Scientist: The target is an aminoacyl-tRNA hydrolase, and the surface our minibinder covers is mixed: a greasy, partly aromatic patch on the strands, an acidic stretch on a helix, and a polar loop beside it. Here are the starting sequences.

Target sequence: MKTRMYCVVNQYIAGIHAGIQSAHAMTEVFLDYPQRRNKASNLLWDWADSDKTMIVLNGGYQSNLQDLCSKLSILSGTYPWAFFCEEHDALNGAMTAVAVVLPEYMYNPQYMEVTDLVYRPGQLVGPQIANQYRDELGNVIHNYTQTEKDLITMIKSFRLKGE

Starting binder sequence: MPRKVWRFTLSDKEAAESFLKRHSNFFAKQLSPGDRVVLNYVDDDGRPMRLVVELVRSGPLEFRVVSEEEITEEEFEEDEE

The two are predicted to dock like this:
């Protein structure tokens, strides 16, 4: 199964420093999951043994990163994650980066068909993540929780760092 | 104010024990005395464990152990909605 590490960086971190803070957050992930013991640590090491794909996003303000951490902490039994905060006078100890490893169904979700949506007069209904992720044969691969849908929506709201 | 509870899942006991120290600046800013951190991990025998600590003070940062217990796999996973 394809995997990616998403590194969400504080908007005040510019240029090469976004890569440095991403490396700090990745270091924290491996310190939190140093060996295969559970679902989350197995996913991390599957990523490390194979894809190693990293996506660096602009996460906005520290409060946005803290909201991201709140969702990740709920899901941390499944998706390995960590955060990094500076300790010295740089940025007054602010959270600079958050890293998480996600499988494909968490970064390329499927959306509900238009015929499955309910329309009301005067109400706009945007794309809704389908409740189930299915493979090419139609087999159910994953059933989403609401927190998982909220995480996907939040991560997709961030732009690539540098854009 | 309601007591805040932060929850984290880590791979093993060593990671859980080092975690509070590695993030001491974060916890000093985010927690007040009485707030708790829950650290779920899997021990050397493959047992799912829950360590609960409570902040005693933030300068210097000090936690006390409230409990450290084996939990069921269902309890280990229930922190996901």
């Amino acid at each position: 199964m394809k995997t990616r590490m998403y590194c969400v960086v504080n908007q005040y971190i510019a240029g090469i420093h976004a890569g440095i803070q991403s490396a700090h957050a990745m270091t924290e992930v491996f310190l939190d999951y140093p060996q295969r013991r559970n679902k989350a640590s197995n996913l991390l090491w599957d990523w490390a043994d194979s894809d190693k794909t990293m996506i660096v996003l602009n996460g906005g303000y520290q409060s946005n990163l803290q909201d991201l951490c709140s969702k990740l902490s709920i899901l941390s039994g499944t998706y390995p994650w960590a955060f990094f905060c500076e300790e010295h006078d740089a940025l007054n100890g602010a959270m600079t980066a958050v890293a998480v490893v996600l499988p494909e169904y968490m970064y390329n979700p499927q959306y509900m068909e238009v015929t499955d949506l309910v329309y009301r007069p005067g109400q706009l209904v945007g794309p809704q993540i389908a409740n189930q992720y299915r493979d090419e044969l139609g087999n159910v691969i994953h059933n989403y929780t609401q927190t998982e849908k909220d995480l996907i929506t939040m991560i997709k709201s961030f732009r690539l760092k540098g854009e | 104010m309601p007591r805040k509870v932060w929850r984290f899942t880590l791979s093993d006991k060593e990671a859980a024990e080092s975690f509070l120290k590695r993030h001491s600046n974060f916890f000093a800013k985010q927690l007040s005395p009485g707030d708790r951190v829950v650290l779920n991990y899997v021990d050397d025998d493959g047992r799912p464990m829950r360590l609960v600590v409570e902040l005693v003070r933030s300068g210097p940062l000090e936690f006390r152990v409230v409990s450290e217990e084996e939990i069921t796999e269902e309890e280990f996973e229930e922190d996901e909605e």

Colleague: On the target, the greasy patch is Trp81, Phe83, Cys85 and Met95, the acids are Glu28 and Asp32, and the loop runs from Tyr33 to Asn38, with Arg37 adding positive charge. Ile74 and Leu75 form a smaller greasy spot. Everything we discuss, structures and outcomes alike, comes from a structural model: likely, but not verified by experiment.

Scientist: Round one changes strand 1 and the start of helix 1 in the binder. Do F8K and A15L leave the predicted binding affinity intact?

Colleague: No, predicted affinity drops, so the starting design stays the current lead. The binder's Phe8 packs on the target's Trp81 and Phe83. Lys8 gains a salt bridge with Asp32 but loses Phe83, and Leu15 keeps Pro34 while losing Ala15's contact with Asp32. Probably a charged side chain suits the aromatic patch less well, though the two mutations aren't separated.

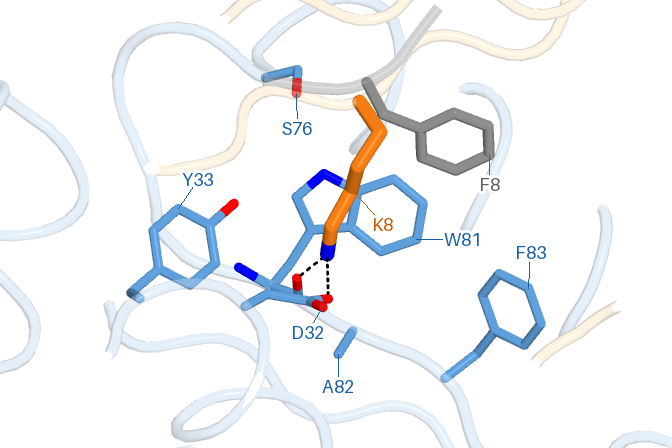
Close-up of F8K, with the old side chain in gray, the new one in orange and target residues including Asp32, Trp81 and Phe83 in blue. The close-ups each come from a single predicted structure, whose polar contacts are dashed; some don't hold up in repeat predictions, and the text doesn't count them.

Scientist: Next, A15V on helix 1 comes with E81T at the binder's C-terminal end. Could they cost the binder some of its predicted grip?

Colleague: Yes, the modelled grip loosens, and the lead is unchanged. Val15 still packs on the target's Asp32 and Pro34, as Ala15 does. Glu81 makes only slight contact with the target, and Thr81 makes none that lasts. The binder's Val42 also loses a backbone hydrogen bond to Arg37, but these contacts don't clearly explain the result.

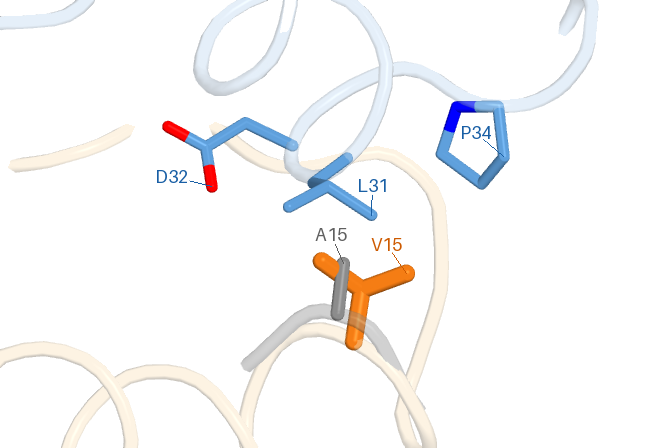
Close-up of A15V beside the target's Leu31, Asp32 and Pro34.

Scientist: Round three combines S11A in the loop with R22N and F26V on helix 1. Does this variant bind more tightly than the current lead, by prediction?

Colleague: No, far less tightly, and it is dropped. In the lead, Ser11 shares a backbone hydrogen bond with the target's Asp32, Arg22 forms salt bridges with Glu28 and Asp32, and Phe26 packs on Phe83 and Met95. The model can't place the variant reliably, so its new contacts are unreadable. One likely factor is that Asn22 has no charge to offer the two acids.

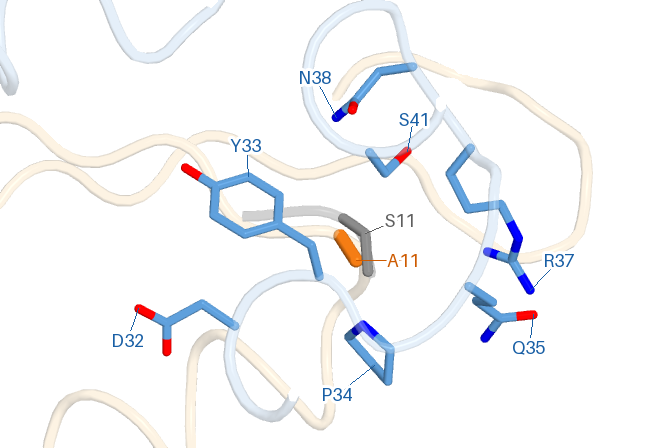
Close-up of S11A, laid onto the earlier design's pose, near the target's Asp32, Tyr33 and Arg37.

Scientist: What's the predicted outcome of D12S in the loop with K29R on helix 1?

Colleague: A reduction, so the lead stands. Asp12 hydrogen-bonds to the target's Gln35, while Ser12 only brushes Pro34, Gln35 and Arg37. Arg29 keeps Lys29's side-chain hydrogen bond to the backbone of Asn92 and adds one to Gly93. The loss therefore seems more likely to come from the smaller, uncharged Ser12, but that is an inference.

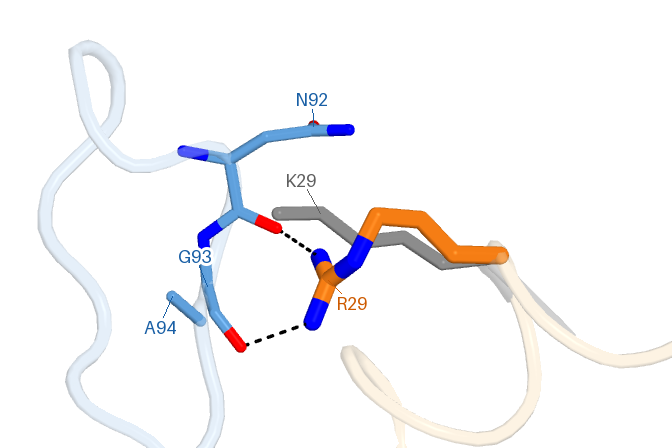
Close-up of K29R beside the target's Asn92, Gly93 and Ala94.

Scientist: Position 12 again: do D12E and F26L leave the predicted affinity intact?

Colleague: No, it drops sharply, and neither mutation is kept. Asp12's bond to Gln35 and Phe26's packing on Phe83 and Met95 are both at stake, but the variant has no dependable modelled pose. Leu26 is greasy but not aromatic, which may matter against Phe83. Glu12 keeps the charge but is longer, and we can't tell which change hurts.

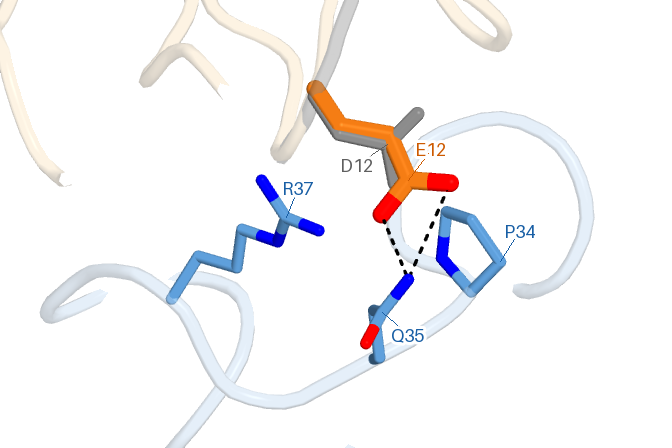
Close-up of D12E near the target's Pro34, Gln35 and Arg37.

Scientist: Could S11E, D12N and F26M together cost the binder some of its predicted grip?

Colleague: Yes, a great deal of it, so the starting design still leads. Again the model settles on no trustworthy placement. Ser11 sits against Asp32 on the target, so an acidic Glu11 probably brings unwelcome like charge. Asn12 loses Asp12's charge and Met26 loses Phe26's ring, and the blame can't be divided.

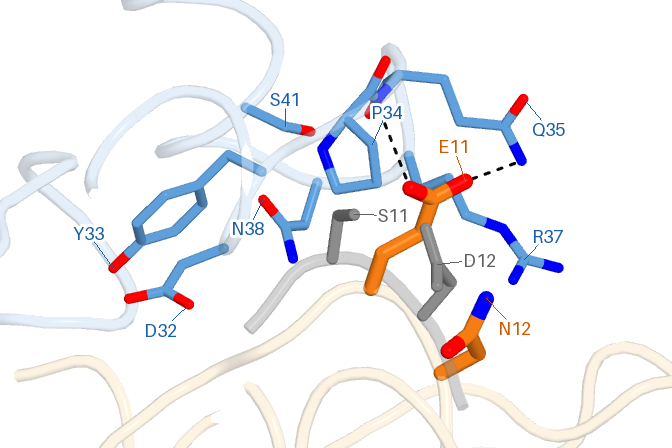
Close-up of S11E and D12N near the target's Asp32, Gln35 and Arg37.

Scientist: Now F19I and K29R, both on helix 1. Does this variant bind more tightly than the current lead, by prediction?

Colleague: Yes, much more tightly, and it becomes the current lead. Phe19 packs on the target's Asp32, while Ile19 only grazes it. Arg29 now hydrogen-bonds through its side chain to Gly93's backbone instead of Asn92's. Perhaps little is lost at 19 because a large aromatic ring gains little from an acid. K29R also appears in a losing pair, so its own share is unclear.

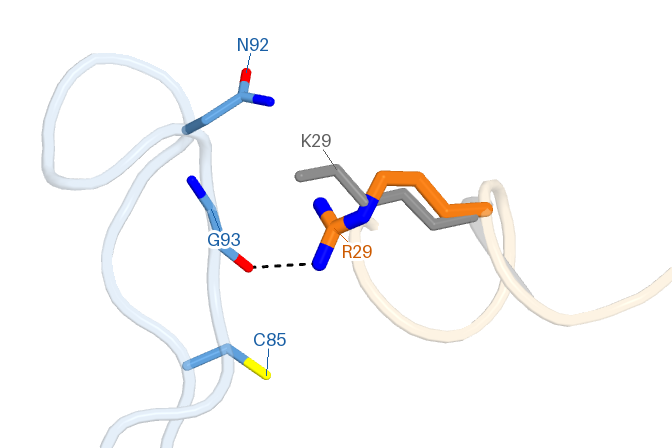
Close-up of K29R beside the target's Cys85, Asn92 and Gly93.

Scientist: From that lead, what's the predicted outcome of R7Y on strand 1 with D79P and E80A in the C-terminal loop?

Colleague: An improvement, and all three mutations carry forward. Tyr7 keeps the backbone hydrogen bond to the target's Ser73. Asp79 packs on Ile74, whereas Pro79 packs on Leu75, and Ala80 gains a backbone-to-backbone hydrogen bond with Ile74 where Glu80 has only slight contact. Removing two acids beside a greasy spot plausibly helps, though the trio isn't separated.

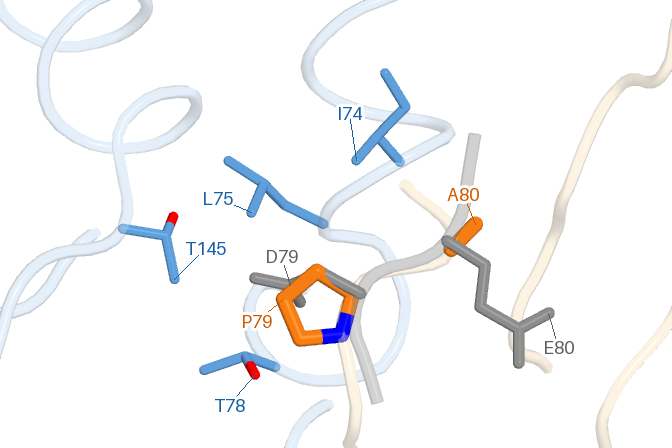
Close-up of D79P and E80A near the target's Ile74, Leu75 and Thr78.

Scientist: Do D12W, I19Q and E77Q, the last on helix 2, leave the predicted affinity intact?

Colleague: No, it falls heavily, and the lead holds. Trp12 packs on the target's Arg37 but gives up Asp12's hydrogen bond to Gln35. Gln19 grazes Asp32 just as Ile19 does, and Gln77 touches Lys39 more lightly than Glu77. The binder's Trp6 also loses its packing on Ser70 and Ser73. Losing the small acid at 12 is a plausible cause, not a proven one.

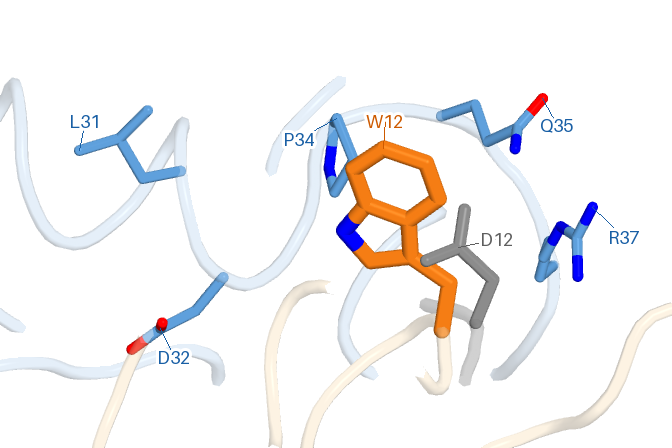
Close-up of D12W near the target's Asp32, Gln35 and Arg37.

Scientist: Could H23N on helix 1, D44A after strand 2 and A80I cost the binder some of its predicted grip?

Colleague: Yes, the grip loosens, and none of them is kept. Asn23 still packs on the target's Phe83 but loses His23's contact with Glu28. Asp44 has a salt bridge with Arg37, and Ala44 makes no steady contact. Ile80 keeps the backbone bond to Ile74. The lost charge pair at 44 is the likeliest reason.

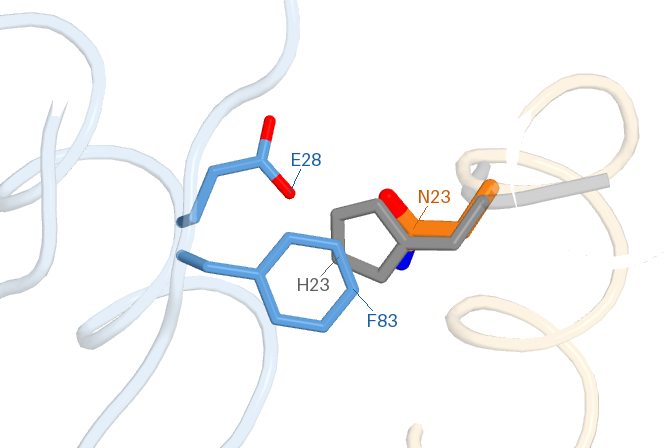
Close-up of H23N beside the target's Glu28 and Phe83.

Scientist: L10Q in the loop and F26Y on helix 1: does this variant bind more tightly than the current lead, by prediction?

Colleague: No, far less tightly, so the lead is unchanged. Tyr26 keeps Phe26's packing on the target's Phe83, Cys85 and Met95, and even adds a hydrogen bond to Gln66. Gln10 still packs on Asp32 but loses Leu10's backbone bond to Asn38, and Trp6 again loses Ser70 and Ser73. Those contacts don't account for so large a drop.

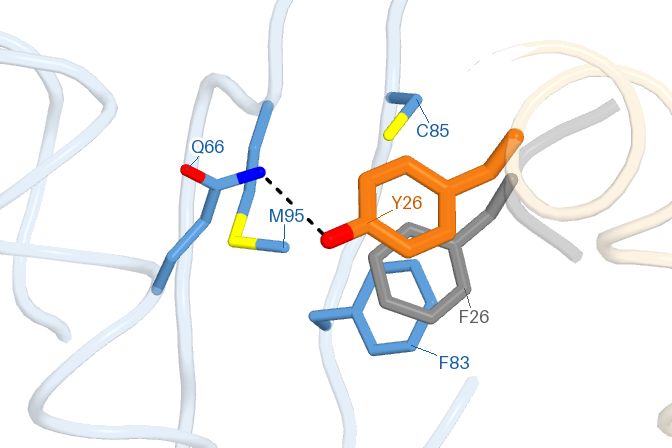
Close-up of F26Y near the target's Gln66, Phe83, Cys85 and Met95.

Scientist: What's the predicted outcome of R22N with E77H?

Colleague: A large reduction, and both are discarded. Asn22 has no steady contact, so Arg22's salt bridges with the target's Glu28 and Asp32 disappear. His77 still packs on Lys39 and adds a side-chain hydrogen bond to Gly77's backbone. Asp44's salt bridge with Arg37 goes too. Lost charge pairing is the probable reason.

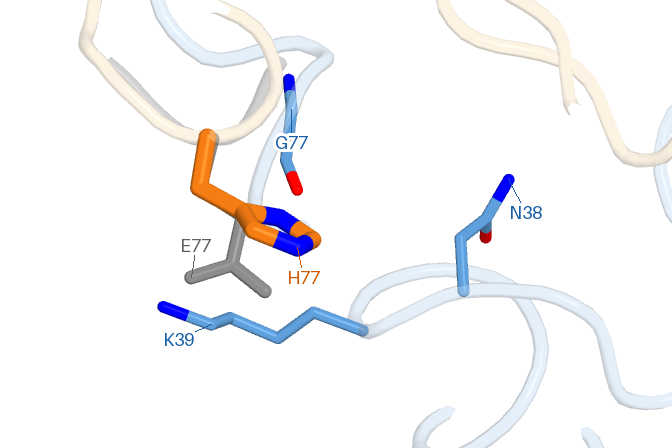
Close-up of E77H near the target's Asn38, Lys39 and Gly77.

Scientist: Do I19T and E77Q leave the predicted affinity intact?

Colleague: Yes, it is about the same, so the existing lead is retained. Thr19 grazes the target's Asp32 as Ile19 does, and Gln77 still packs on Lys39 as Glu77 does. With such light contact at 19, a change in polarity there probably matters little.

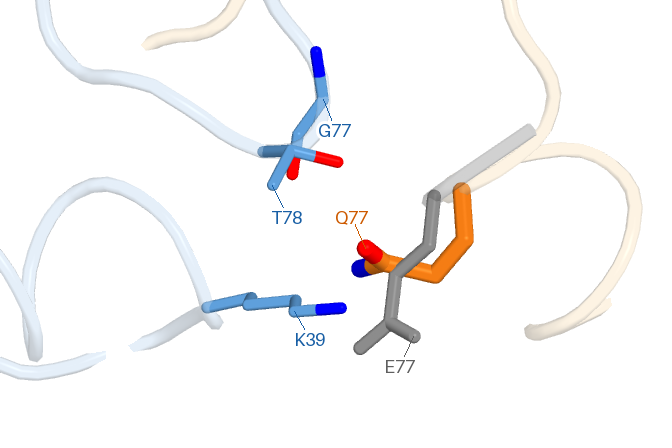
Close-up of E77Q near the target's Lys39, Gly77 and Thr78.

Scientist: Could R22Y and D44W cost the binder some of its predicted grip?

Colleague: Yes, very much of it, and the lead stays. Arg22 pairs with the target's Glu28 and Asp32, and Asp44 pairs with Arg37. Tyr22 and Trp44 are both uncharged, so neither can replace those salt bridges, which likely explains the loss. The variant's own pose is too uncertain to read.

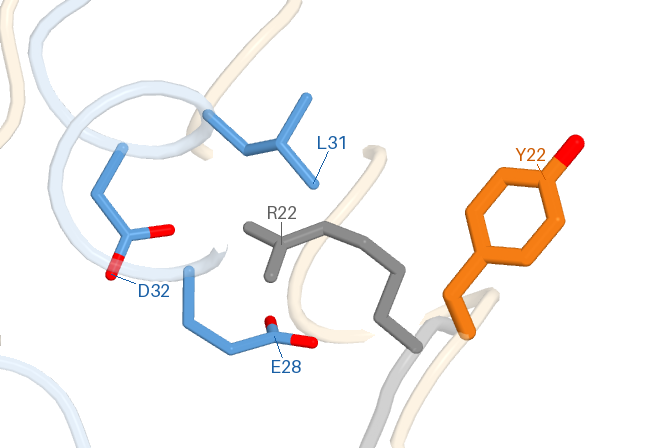
Close-up of R22Y, laid onto the earlier design's pose, near the target's Glu28, Leu31 and Asp32.

Scientist: L10P in the loop and F76L on helix 2: does this variant bind more tightly than the current lead, by prediction?

Colleague: Yes, more tightly, and it takes over as the lead. Pro10 keeps the backbone hydrogen bond to the target's Asn38 but loses Leu10's packing on Asp32. Leu76 touches Asn38 more lightly than Phe76. Elsewhere, Thr9 gains a backbone bond to Asn38 and Glu77 one to Thr78. Those gains may outweigh the lost packing, but the contacts don't settle it.

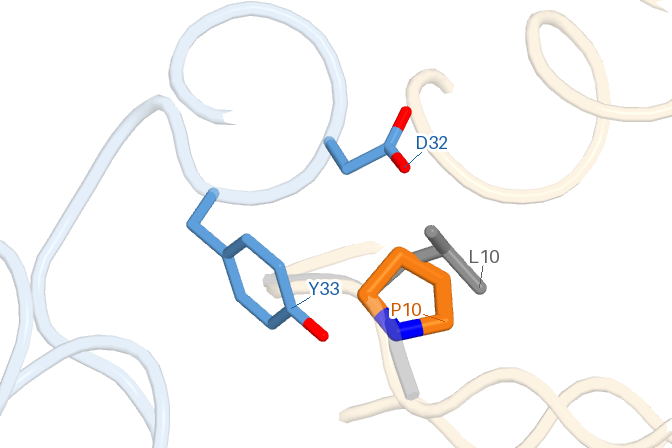
Close-up of L10P beside the target's Asp32 and Tyr33.

Scientist: So which design is best overall?

Colleague: This one, carrying F19I, K29R, R7Y, D79P, E80A, L10P and F76L. It is predicted to bind far better than the starting design.

Final binder sequence: MPRKVWYFTPSDKEAAESILKRHSNFFARQLSPGDRVVLNYVDDDGRPMRLVVELVRSGPLEFRVVSEEEITEEELEEPAE

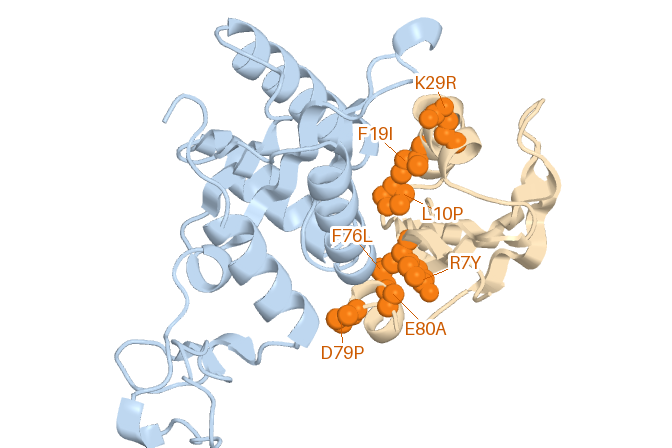
The whole final complex, with the target in pale blue, the binder in pale orange and the side chains that differ from the start as orange spheres.

Scientist: What does this target want from a binder?

Colleague: The predictions favor an aromatic Phe at 26 against Phe83, Cys85 and Met95: Val, Leu, Met and Tyr all appear in heavily losing variants, though never alone. They favor Arg at 22 for Glu28 and Asp32, since Asn and Tyr fare badly there. Asp at 12, facing Gln35 and Arg37, outlasts Ser, Glu, Asn and Trp, and Asp at 44 pairs with Arg37.

Scientist: And the remaining positions?

Colleague: Phe8 seems to suit Trp81 and Phe83 better than a charged Lys, and a small Ser11 suits the spot by Asp32. Ala15 is best left small, on thinner evidence. Position 29 accepts Lys or Arg, and position 19 looks tolerant. Near Ile74 and Leu75, Pro79 and Ala80 look better than acids. What to avoid is removing the charges at 22 and 44, or placing an acid at 11. Since every round combines mutations, each lesson is a lean, not a proof.